Engineer: A lysine in a loop stands out at this site on the target, an archaeal tRNA-intron lyase. The binder is a nanobody, numbered sequentially along its chain.

The target is: MKQKFPIYLSGESLFSNSQKAFTFENSKKLGEIKNGKIIYSPFEAFYLLEEGKADIIHNNKTLKEQELMKIFTRKDKEFSVKYLVFKNLRKKGYIVKTGLKFGTEFRVYAKNEKHARWLVFPTASRNKINWQEFVSKNRIAHSTGKKMLIAIADSEQDISYYEISWLKI

The starting nanobody is: QVQLVETGGGLVQAGGSLRLSCATSGFTSRIYFMGWYRQAPGKERELVASIISRSKINYADSVKGRFTISRDNAKNTISLEMNSLKPDDTAVYYCNINTIDDPDKDNWGQGTQVTVSS

Here is the predicted structure of the unmutated complex.
């Protein structure tokens, strides 16, 4: 029987000191090493739970998937849409990390690439485009040597990807 | 070599104010991210305030309305004005930048202690 490792939810922090947590950080770049433990984003923790690799422990209770989704959606109304994109890219073999310093949800590496290739902006197909935000986000991607990738999830949870280039005409 | 030096920390009573300053130097390309982080004892380092490009400013919910981040391009300084300080704001505060020529590399200062007494 494959043993799941614990990820502890304490306040806003998601962490583990399990050997398996370090193994997944090393092999799949899931989480980040800080102070002798692995720190996770909500997307990484939810992914490990959904893949059957980890249990999420809060107040000495193992959370069910639905309970964790409710917690994360309460803090971010768009969590589920963003997670669909996170999962889809991870399943395709990409490494997906926070892009918050770039003003985007994710920065994405192709496997074995040293530098991130895309800054990913996940959104639902029902959402309206803010053109000022679009221009600002694409300017940051261009300035940092990356491409903007818009990931649009439709009502059937299919994701289409649009790579945006900055052109000088 | 990028260098960051934080100043302005210290001891202050609850309700008081402090202004942190981060002197930046040694970068050869434009800074696209500037941030103040803090780390309280027993807690993880957390983002407090940031400027992404020159137009997008973000704050942690716990400091909104009390803290103000600003940048002075002429002096190459990044400031954090902290008002209505609470004991929960007690932490080491770190300045952080990223530049466009090495955008995935974090550049950190040594930190400055802020202690808020009740």
């Amino acid at each position: 029987m494959k043993q799941k490792f614990p990820i502890y939810l304490s306040g806003e922090s998601l962490f583990s000191n399990s050997q398996k947590a370090f193994t997944f950080e090393n092999s799949k770049k899931l989480g980040e090493i800080k102070n002798g433990k692995i720190i996770y984003s909500p997307f990484e923790a939810f992914y490990l739970l959904e893949e059957g690799k980890a249990d999420i422990i809060h107040n000495n209770k193992t959370l069910k998937e639905q309970e964790l989704m409710k917690i994360f959606t309460r803090k971010d109304k768009e969590f589920s849409v963003k997670y669909l994109v996170f999962k889809n890219l991870r399943k395709k073999g990409y490494i997906v990390k926070t892009g918050l310093k770039f003003g985007t949800e994710f920065r994405v590496y192709a496997k074995n690439e040293k530098h991130a290739r895309w800054l990913v902006f996940p959104t639902a197909s029902r959402n309206k485009i803010n053109w000022q935000e679009f221009v600002s986000k694409n300017r940051i991607a261009h300035s940092t040597g990356k491409k903007m990738l818009i990931a649009i999830a439709d009502s059937e949870q299919d994701i289409s990807y649009y790579e945006i280039s900055w052109l000088k005409i | 070599q990028v260098q960051l030096v934080e100043t302005g920390g210290g001891l202050v009573q609850a309700g008081g104010s402090l202004r942190l300053s981060c002197a930046t130097s040694g970068f050869t390309s434009r800074i696209y991210f500037m941030g103040w982080y803090r780390q309280a004892p027993g807690k993880e380092r957390e983002l407090v305030a940031s400027i992404i490009s020159r137009s997008k400013i973000n704050y942690a919910d716990s400091v909104k309305g009390r803290f103000t981040i600003s940048r002075d391009n002429a002096k190459n300084t990044i400031s954090l004005e902290m008002n209505s300080l609470k004991p929960d704001d007690t932490a080491v505060y770190y300045c952080n930048i990223n530049t466009i020529d090495d955008p995935d590399k974090d550049n950190w200062g040594q930190g400055t202690q802020v202690t808020v007494s009740s």

What surrounds that lysine?

Analyst: Structures and outcomes here are all computed, with binding judged from a model's assessment of each interface, not from measurement. The lysine is the target's Lys101. The binder's Phe33 lies against it, Asn96 and Asn98 hydrogen-bond to it, and Asp106 forms a salt bridge with it. The target loop continues through Phe102 and Gly103, beside a helix bearing Ile140, Ser143 and Thr144. Each mutant is compared with its parent, the best design so far.

Engineer: Where does changing the binder's Phe33 to Glu and Ile100 to Val land?

Analyst: Far below the parent in the prediction. In the parent, Phe33 rests on the target's Lys101 and Ile100 on its Ser143, but the mutant has no reliable placement. Glu could pair with lysine, yet gives up the ring's broad surface. Either change could be responsible.

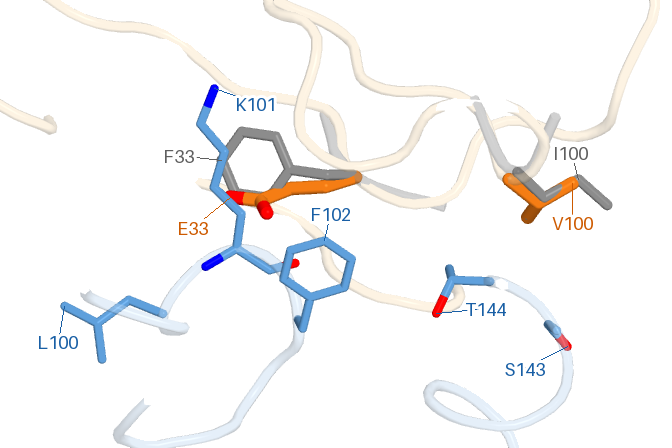
Phe33 to Glu and Ile100 to Val, overlaid on the parent's pose near Lys101 and Ser143, with old side chains gray, new ones orange and target residues blue. Each close-up shows one of several predicted models, with close polar atoms joined by dashes; the description keeps to bonds found in a majority of the models.

Engineer: Is Ile52 to Thr an improvement?

Analyst: No, a large predicted regression. Ile52, in CDR2, sits against the target's Gly103, and with Thr the model finds no convincing complex. Glycine leaves the backbone exposed to close packing, which a smaller, more polar side chain probably supplies poorly.

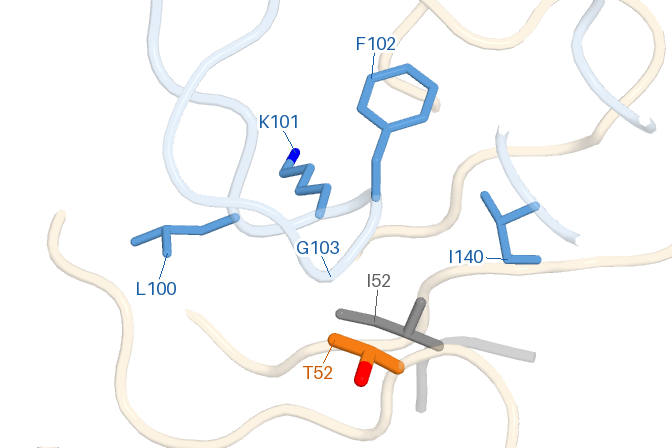
Ile52 to Thr near the target's Phe102 and Gly103.

Engineer: After Pro103 to Asn, does the binder attach better?

Analyst: No, it is predicted to attach much less well. This CDR3 proline nestles against the target's Phe102 and Thr144, while the mutant cannot be placed with confidence. Asn may surrender the ring's packing and rigidity without offering anything in return.

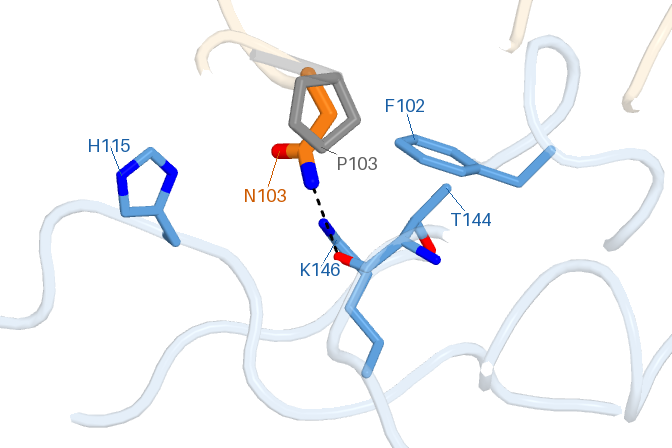
Pro103 to Asn near the target's Phe102, Thr144 and Lys146.

Engineer: How does Ile52 to Asn with Asn96 to Thr look?

Analyst: Very poor, with modelled binding falling sharply. The changes remove the hydrophobic side chain at the target's Gly103 and an amide that bonds to its Lys101. No dependable pose remains, and their effects cannot be separated.

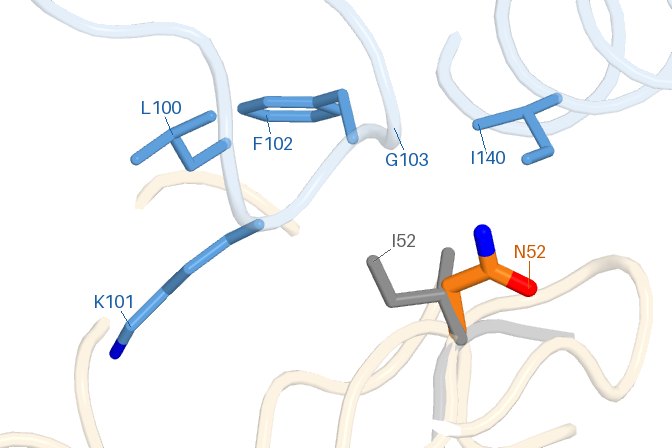
Ile52 to Asn, overlaid on the parent's pose near the target's Phe102 and Gly103.

Engineer: Where does Ser55 to Tyr fall?

Analyst: Above the parent in predicted binding, so it becomes the new parent. Ser55 in CDR2 makes no lasting contact, whereas Tyr reaches the target's Gly103, Glu133, Ser136, Lys137 and Ile140. The large ring seems to cover surface that serine leaves unused, and its hydroxyl suits partly polar surroundings.

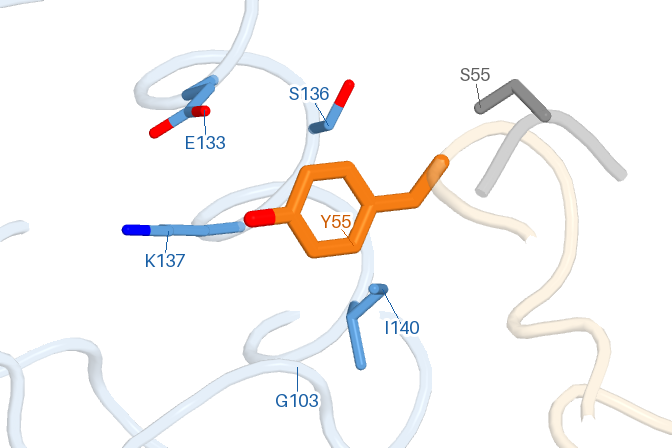
Ser55 to Tyr with the target's Gly103, Glu133, Ser136, Lys137 and Ile140.

Engineer: Does Arg30 to Pro with Arg54 to Asn improve binding?

Analyst: No, the prediction is a severe regression. In the parent, Arg30 of CDR1 hydrogen-bonds to the target's Ser143, and Arg54 sits near its similarly charged Arg139. The mutant has no trustworthy pose. Any relief from repulsion may be outweighed by the lost bond or by proline constraining the loop.

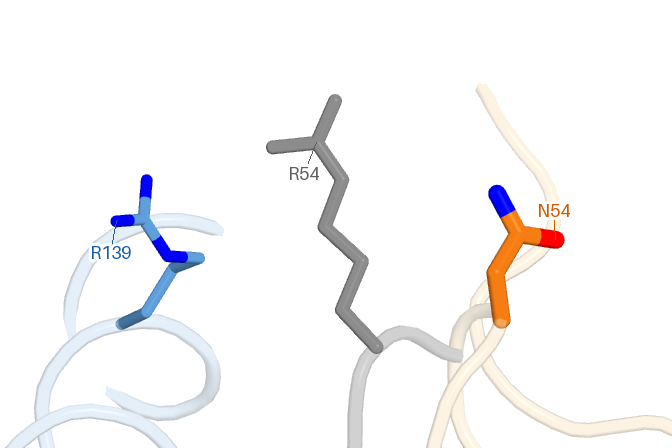
Arg54 to Asn, overlaid on the parent's pose near the target's Arg139.

Engineer: Does the binder hold on better with Asp106 to Tyr?

Analyst: No, it is expected to hold far less well. Asp106 in CDR3 supplies the salt bridge to the target's Lys101, and with Tyr no clear binding arrangement emerges. A bulky neutral ring cannot balance the lysine's charge, which probably explains the loss.

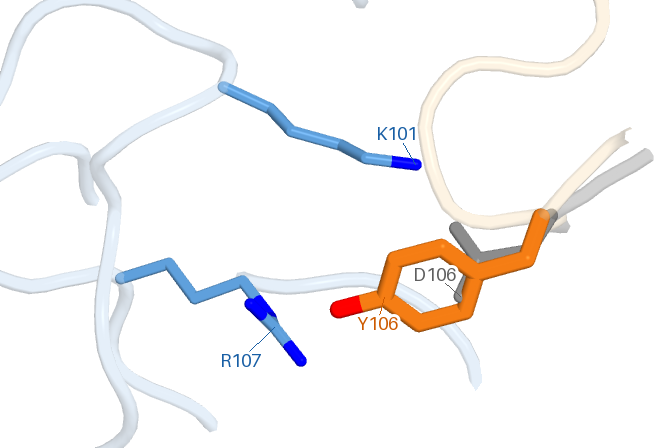
Asp106 to Tyr near the target's Lys101 and Arg107.

Engineer: How does Arg54 to Pro look for binding?

Analyst: Poor, as computed binding deteriorates. The positive charge near the target's Arg139 disappears, but Pro makes no persistent contact, and the binder's neighboring Tyr55 loses the target's Gly103 and Lys137. Proline may bend CDR2 unfavorably, costing more than the repulsion does.

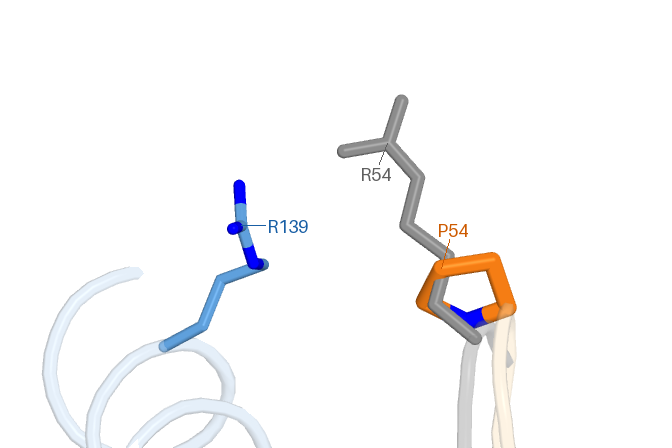
Arg54 to Pro near the target's Arg139.

Engineer: Where does Arg30 to Thr with Ile100 to Tyr rank?

Analyst: Below the parent, by prediction. Thr30 drops the hydrogen bond to the target's Ser143 and finds no stable substitute. Tyr100 lies on the target's Ser143 and Thr144, just as Ile does, so its bulk gains no new partner. The lost bond is a plausible cause, but is not tested alone.

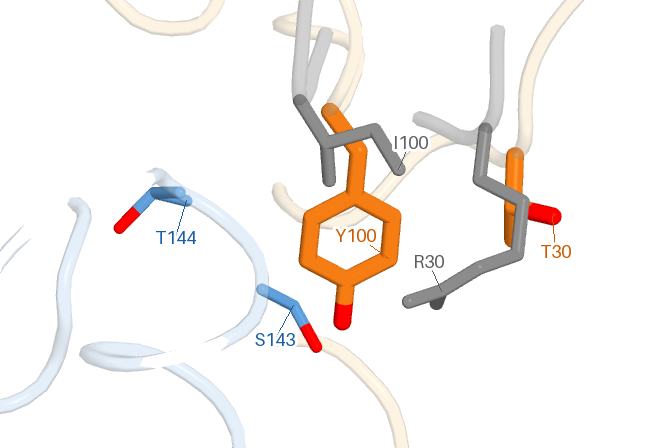
Arg30 to Thr and Ile100 to Tyr near the target's Ser143 and Thr144.

Engineer: Does Pro103 to Gln represent an improvement?

Analyst: Yes, a predicted improvement, and it is carried forward. Gln keeps proline's packing on the target's Phe102 and adds hydrogen bonds to Lys146 and the Thr144 backbone. It is one carbon longer than Asn, which may be what lets its amide reach them. Elsewhere, the binder's Tyr32 gains contact with the target's Lys101, Ile52 with Phe102, and Arg30 with the Ser143 backbone, although Tyr55 slips off Gly103 and Ser136.

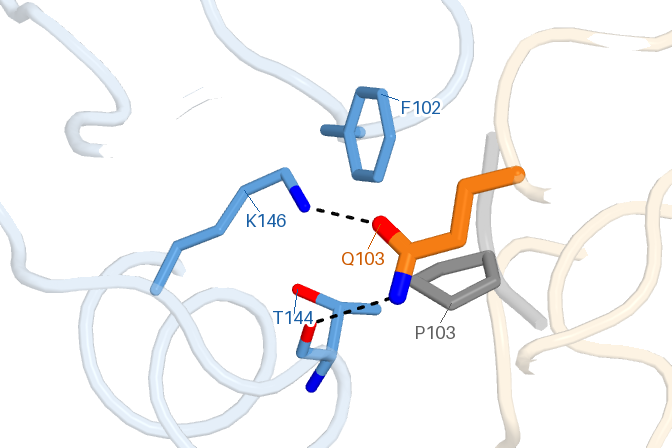
Pro103 to Gln with the target's Phe102, Thr144 and Lys146.

Engineer: Is attachment better after Asn98 to Gln?

Analyst: No, it is much weaker in the model. Asn98 both touches and hydrogen-bonds to the target's Lys101, while Gln only touches it. The binder's Tyr32 and Ile52 also lose that lysine, and Arg30 loses its backbone bond. Here the extra carbon seems to misplace the amide and disturb a close fit.

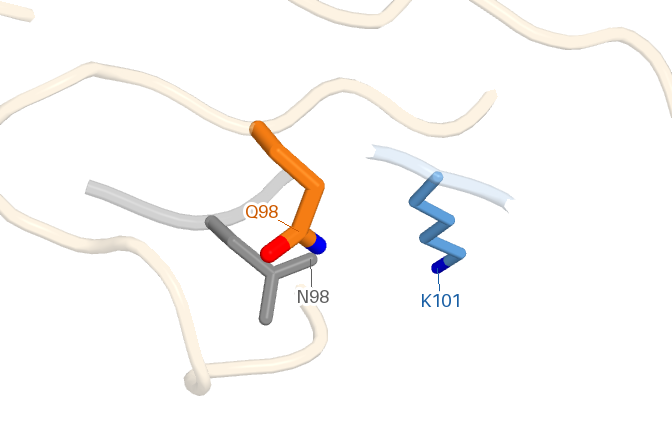
Asn98 to Gln beside the target's Lys101.

Engineer: How does Phe33 to Tyr with Asn98 to Arg look?

Analyst: Unfavorable, with a predicted decline. Tyr33 rests on the target's Lys101 as Phe does. Arg98 touches it too, but trades the hydrogen bond for a positive charge near the target's Lys101 and Arg107. The binder's Tyr37 gains a bond to the lysine while Tyr32 loses contact. Repulsion is a likely contributor, though neither change is isolated.

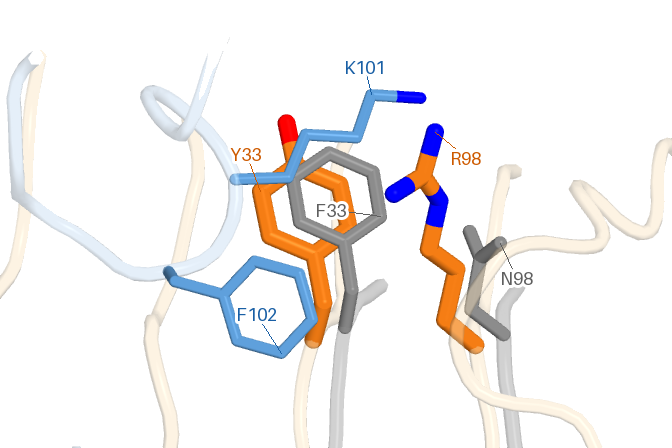
Phe33 to Tyr and Asn98 to Arg near the target's Lys101 and Phe102.

Engineer: Where does Arg30 to Leu with Gln103 to Pro land?

Analyst: Far below the parent, as computed. Neither new side chain can make the old hydrogen bonds, from Arg30 to the target's Ser143 backbone and from Gln103 to its Thr144 and Lys146. The pose becomes uncertain. Earlier parents accommodate Pro103, so that reversal alone may not explain so large a drop.

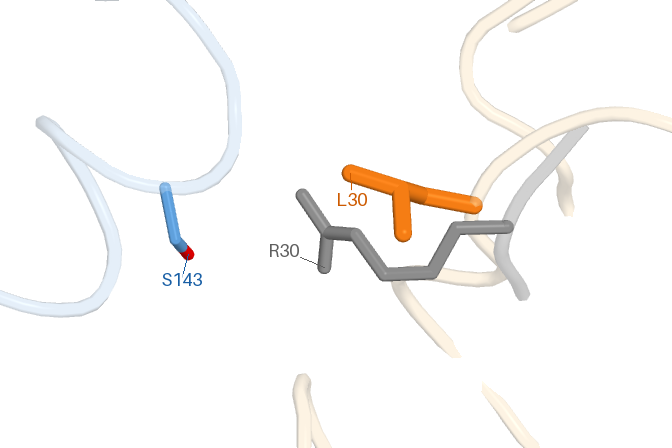
Arg30 to Leu, overlaid on the parent's pose near the target's Ser143.

Engineer: Is Ile52 to Leu with Asn98 to Arg an advance?

Analyst: No, a major predicted setback. The parent's Ile52 fits against the target's Lys101, Phe102 and Ile140, and Asn98 bonds to Lys101. The mutant alters both neighbors of the lysine and yields no credible placement, leaving the blame unassigned.

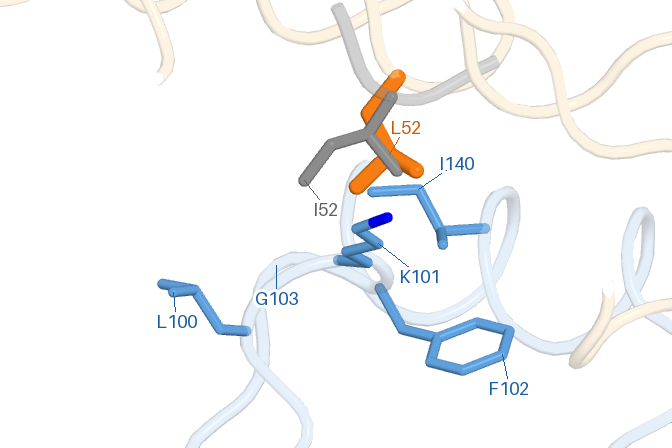
Ile52 to Leu near the target's Lys101, Phe102 and Ile140.

Engineer: Does the binder attach better with Ile52 to Leu alone?

Analyst: No, predicted attachment is again far weaker. Leu keeps the target's Phe102 and Ile140 but loses Lys101, and the binder's Tyr32 and Asn98 also stop packing against that lysine. Leu matches Ile in size and hydrophobicity but branches farther from the backbone, so shape appears to matter as well.

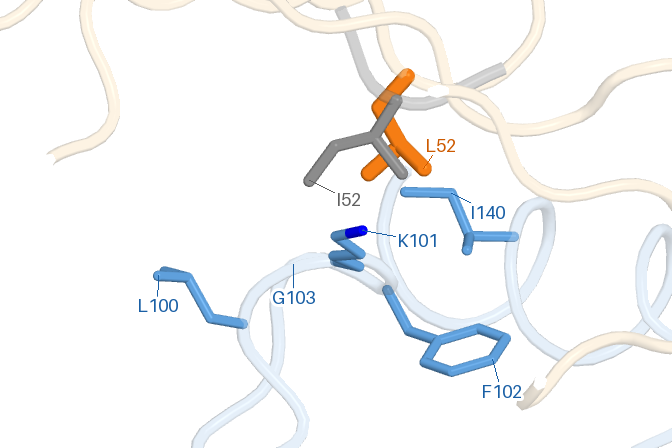
Ile52 to Leu alone, near the target's Lys101, Phe102 and Ile140.

Engineer: How does Lys56 to Thr with Asp104 to Ile look?

Analyst: Very poor, with a steep fall in expected binding. Lys56 only grazes the target's Gly103 and Ile140, whereas Asp104 forms a salt bridge with its Arg107 and a hydrogen bond with its Tyr109. The model cannot settle on a pose. Losing the acid is the likelier cause, though the pairing leaves that unproven.

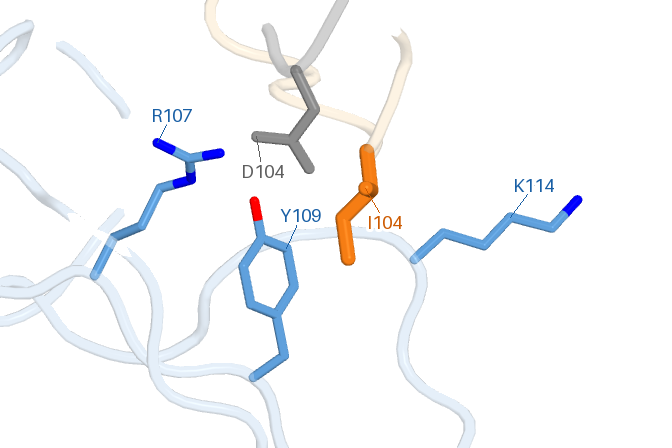
Asp104 to Ile near the target's Arg107, Tyr109 and Lys114.

Engineer: Where does Phe33 to Trp with Ser53 to Phe stand?

Analyst: Far below the parent in the prediction. Trp33 still lies on the target's Lys101, but Phe53 exchanges serine's hydrogen bond to Ser143 for a glancing touch on Ile140. The binder shifts, its Arg30 losing the Ser143 backbone and its Tyr55 leaving the target's Arg139 and Ile140. Either larger ring might crowd the interface.

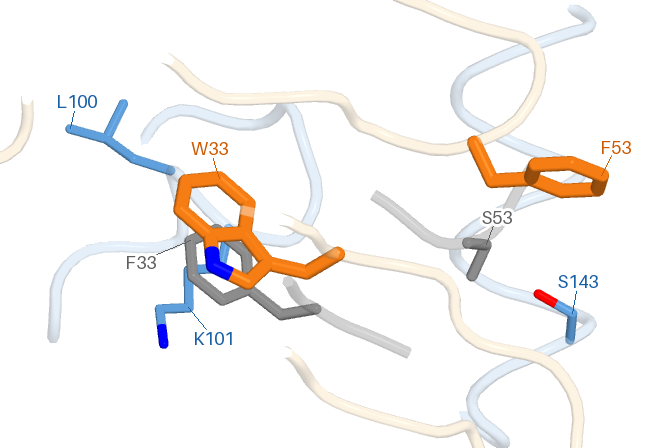
Phe33 to Trp and Ser53 to Phe near the target's Lys101 and Ser143.

Engineer: Is Lys56 to Gln with Ile100 to Leu an improvement?

Analyst: Yes, a predicted improvement, and both changes are kept. Gln56 settles onto the target's Ile140, which Lys only brushes, and Leu100 retains the contact with its Thr144. The binder's Arg30 loses its bond to the Ser143 backbone, so that bond seems dispensable here. A neutral side chain may suit Ile140 better, but the credit belongs to the pair.

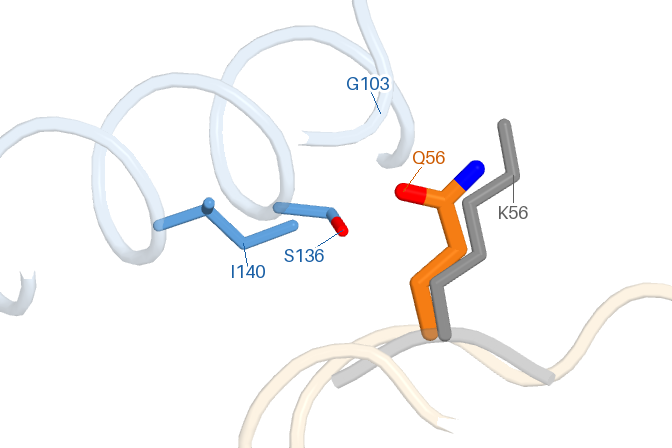
Lys56 to Gln near the target's Gly103, Ser136 and Ile140.

Engineer: Which design is best overall?

Analyst: That last mutant, which carries Ser55 to Tyr, Lys56 to Gln, Ile100 to Leu and Pro103 to Gln. It is predicted to bind far better than the start, with moderate confidence in the interface.

Its sequence is: QVQLVETGGGLVQAGGSLRLSCATSGFTSRIYFMGWYRQAPGKERELVASIISRYQINYADSVKGRFTISRDNAKNTISLEMNSLKPDDTAVYYCNINTLDDQDKDNWGQGTQVTVSS

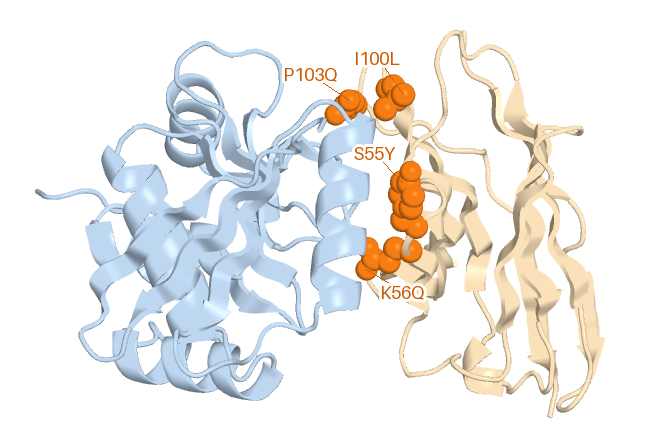
The final complex, with the target pale blue, the binder pale orange and side chains that differ from the start as orange spheres.

Engineer: What does this target want from a binder?

Analyst: The predictions favor a close enclosure of the target's Lys101. The binder supplies aromatic rings at 32 and 33, Ile specifically at 52, short amides at 96 and 98, and an acid at 106. Single changes support the choices at 52, 98 and 106, while the others rest on contacts or paired changes.

Around that center, they favor Tyr55 along the target's helix and Gln103 reaching its Lys146 and Thr144 backbone. The best design also sets Asp104 against the target's Arg107 and Tyr109, Gln56 on its Ile140, and Leu100 on its Thr144.

They argue against removing the binder's acids, putting proline at 54 and, less certainly, adding positive charge at 98 or bulk at 33 and 53. Even similar side chains need caution, since Leu for Ile52 and Gln for Asn98 both loosen the modelled fit around the target's lysine.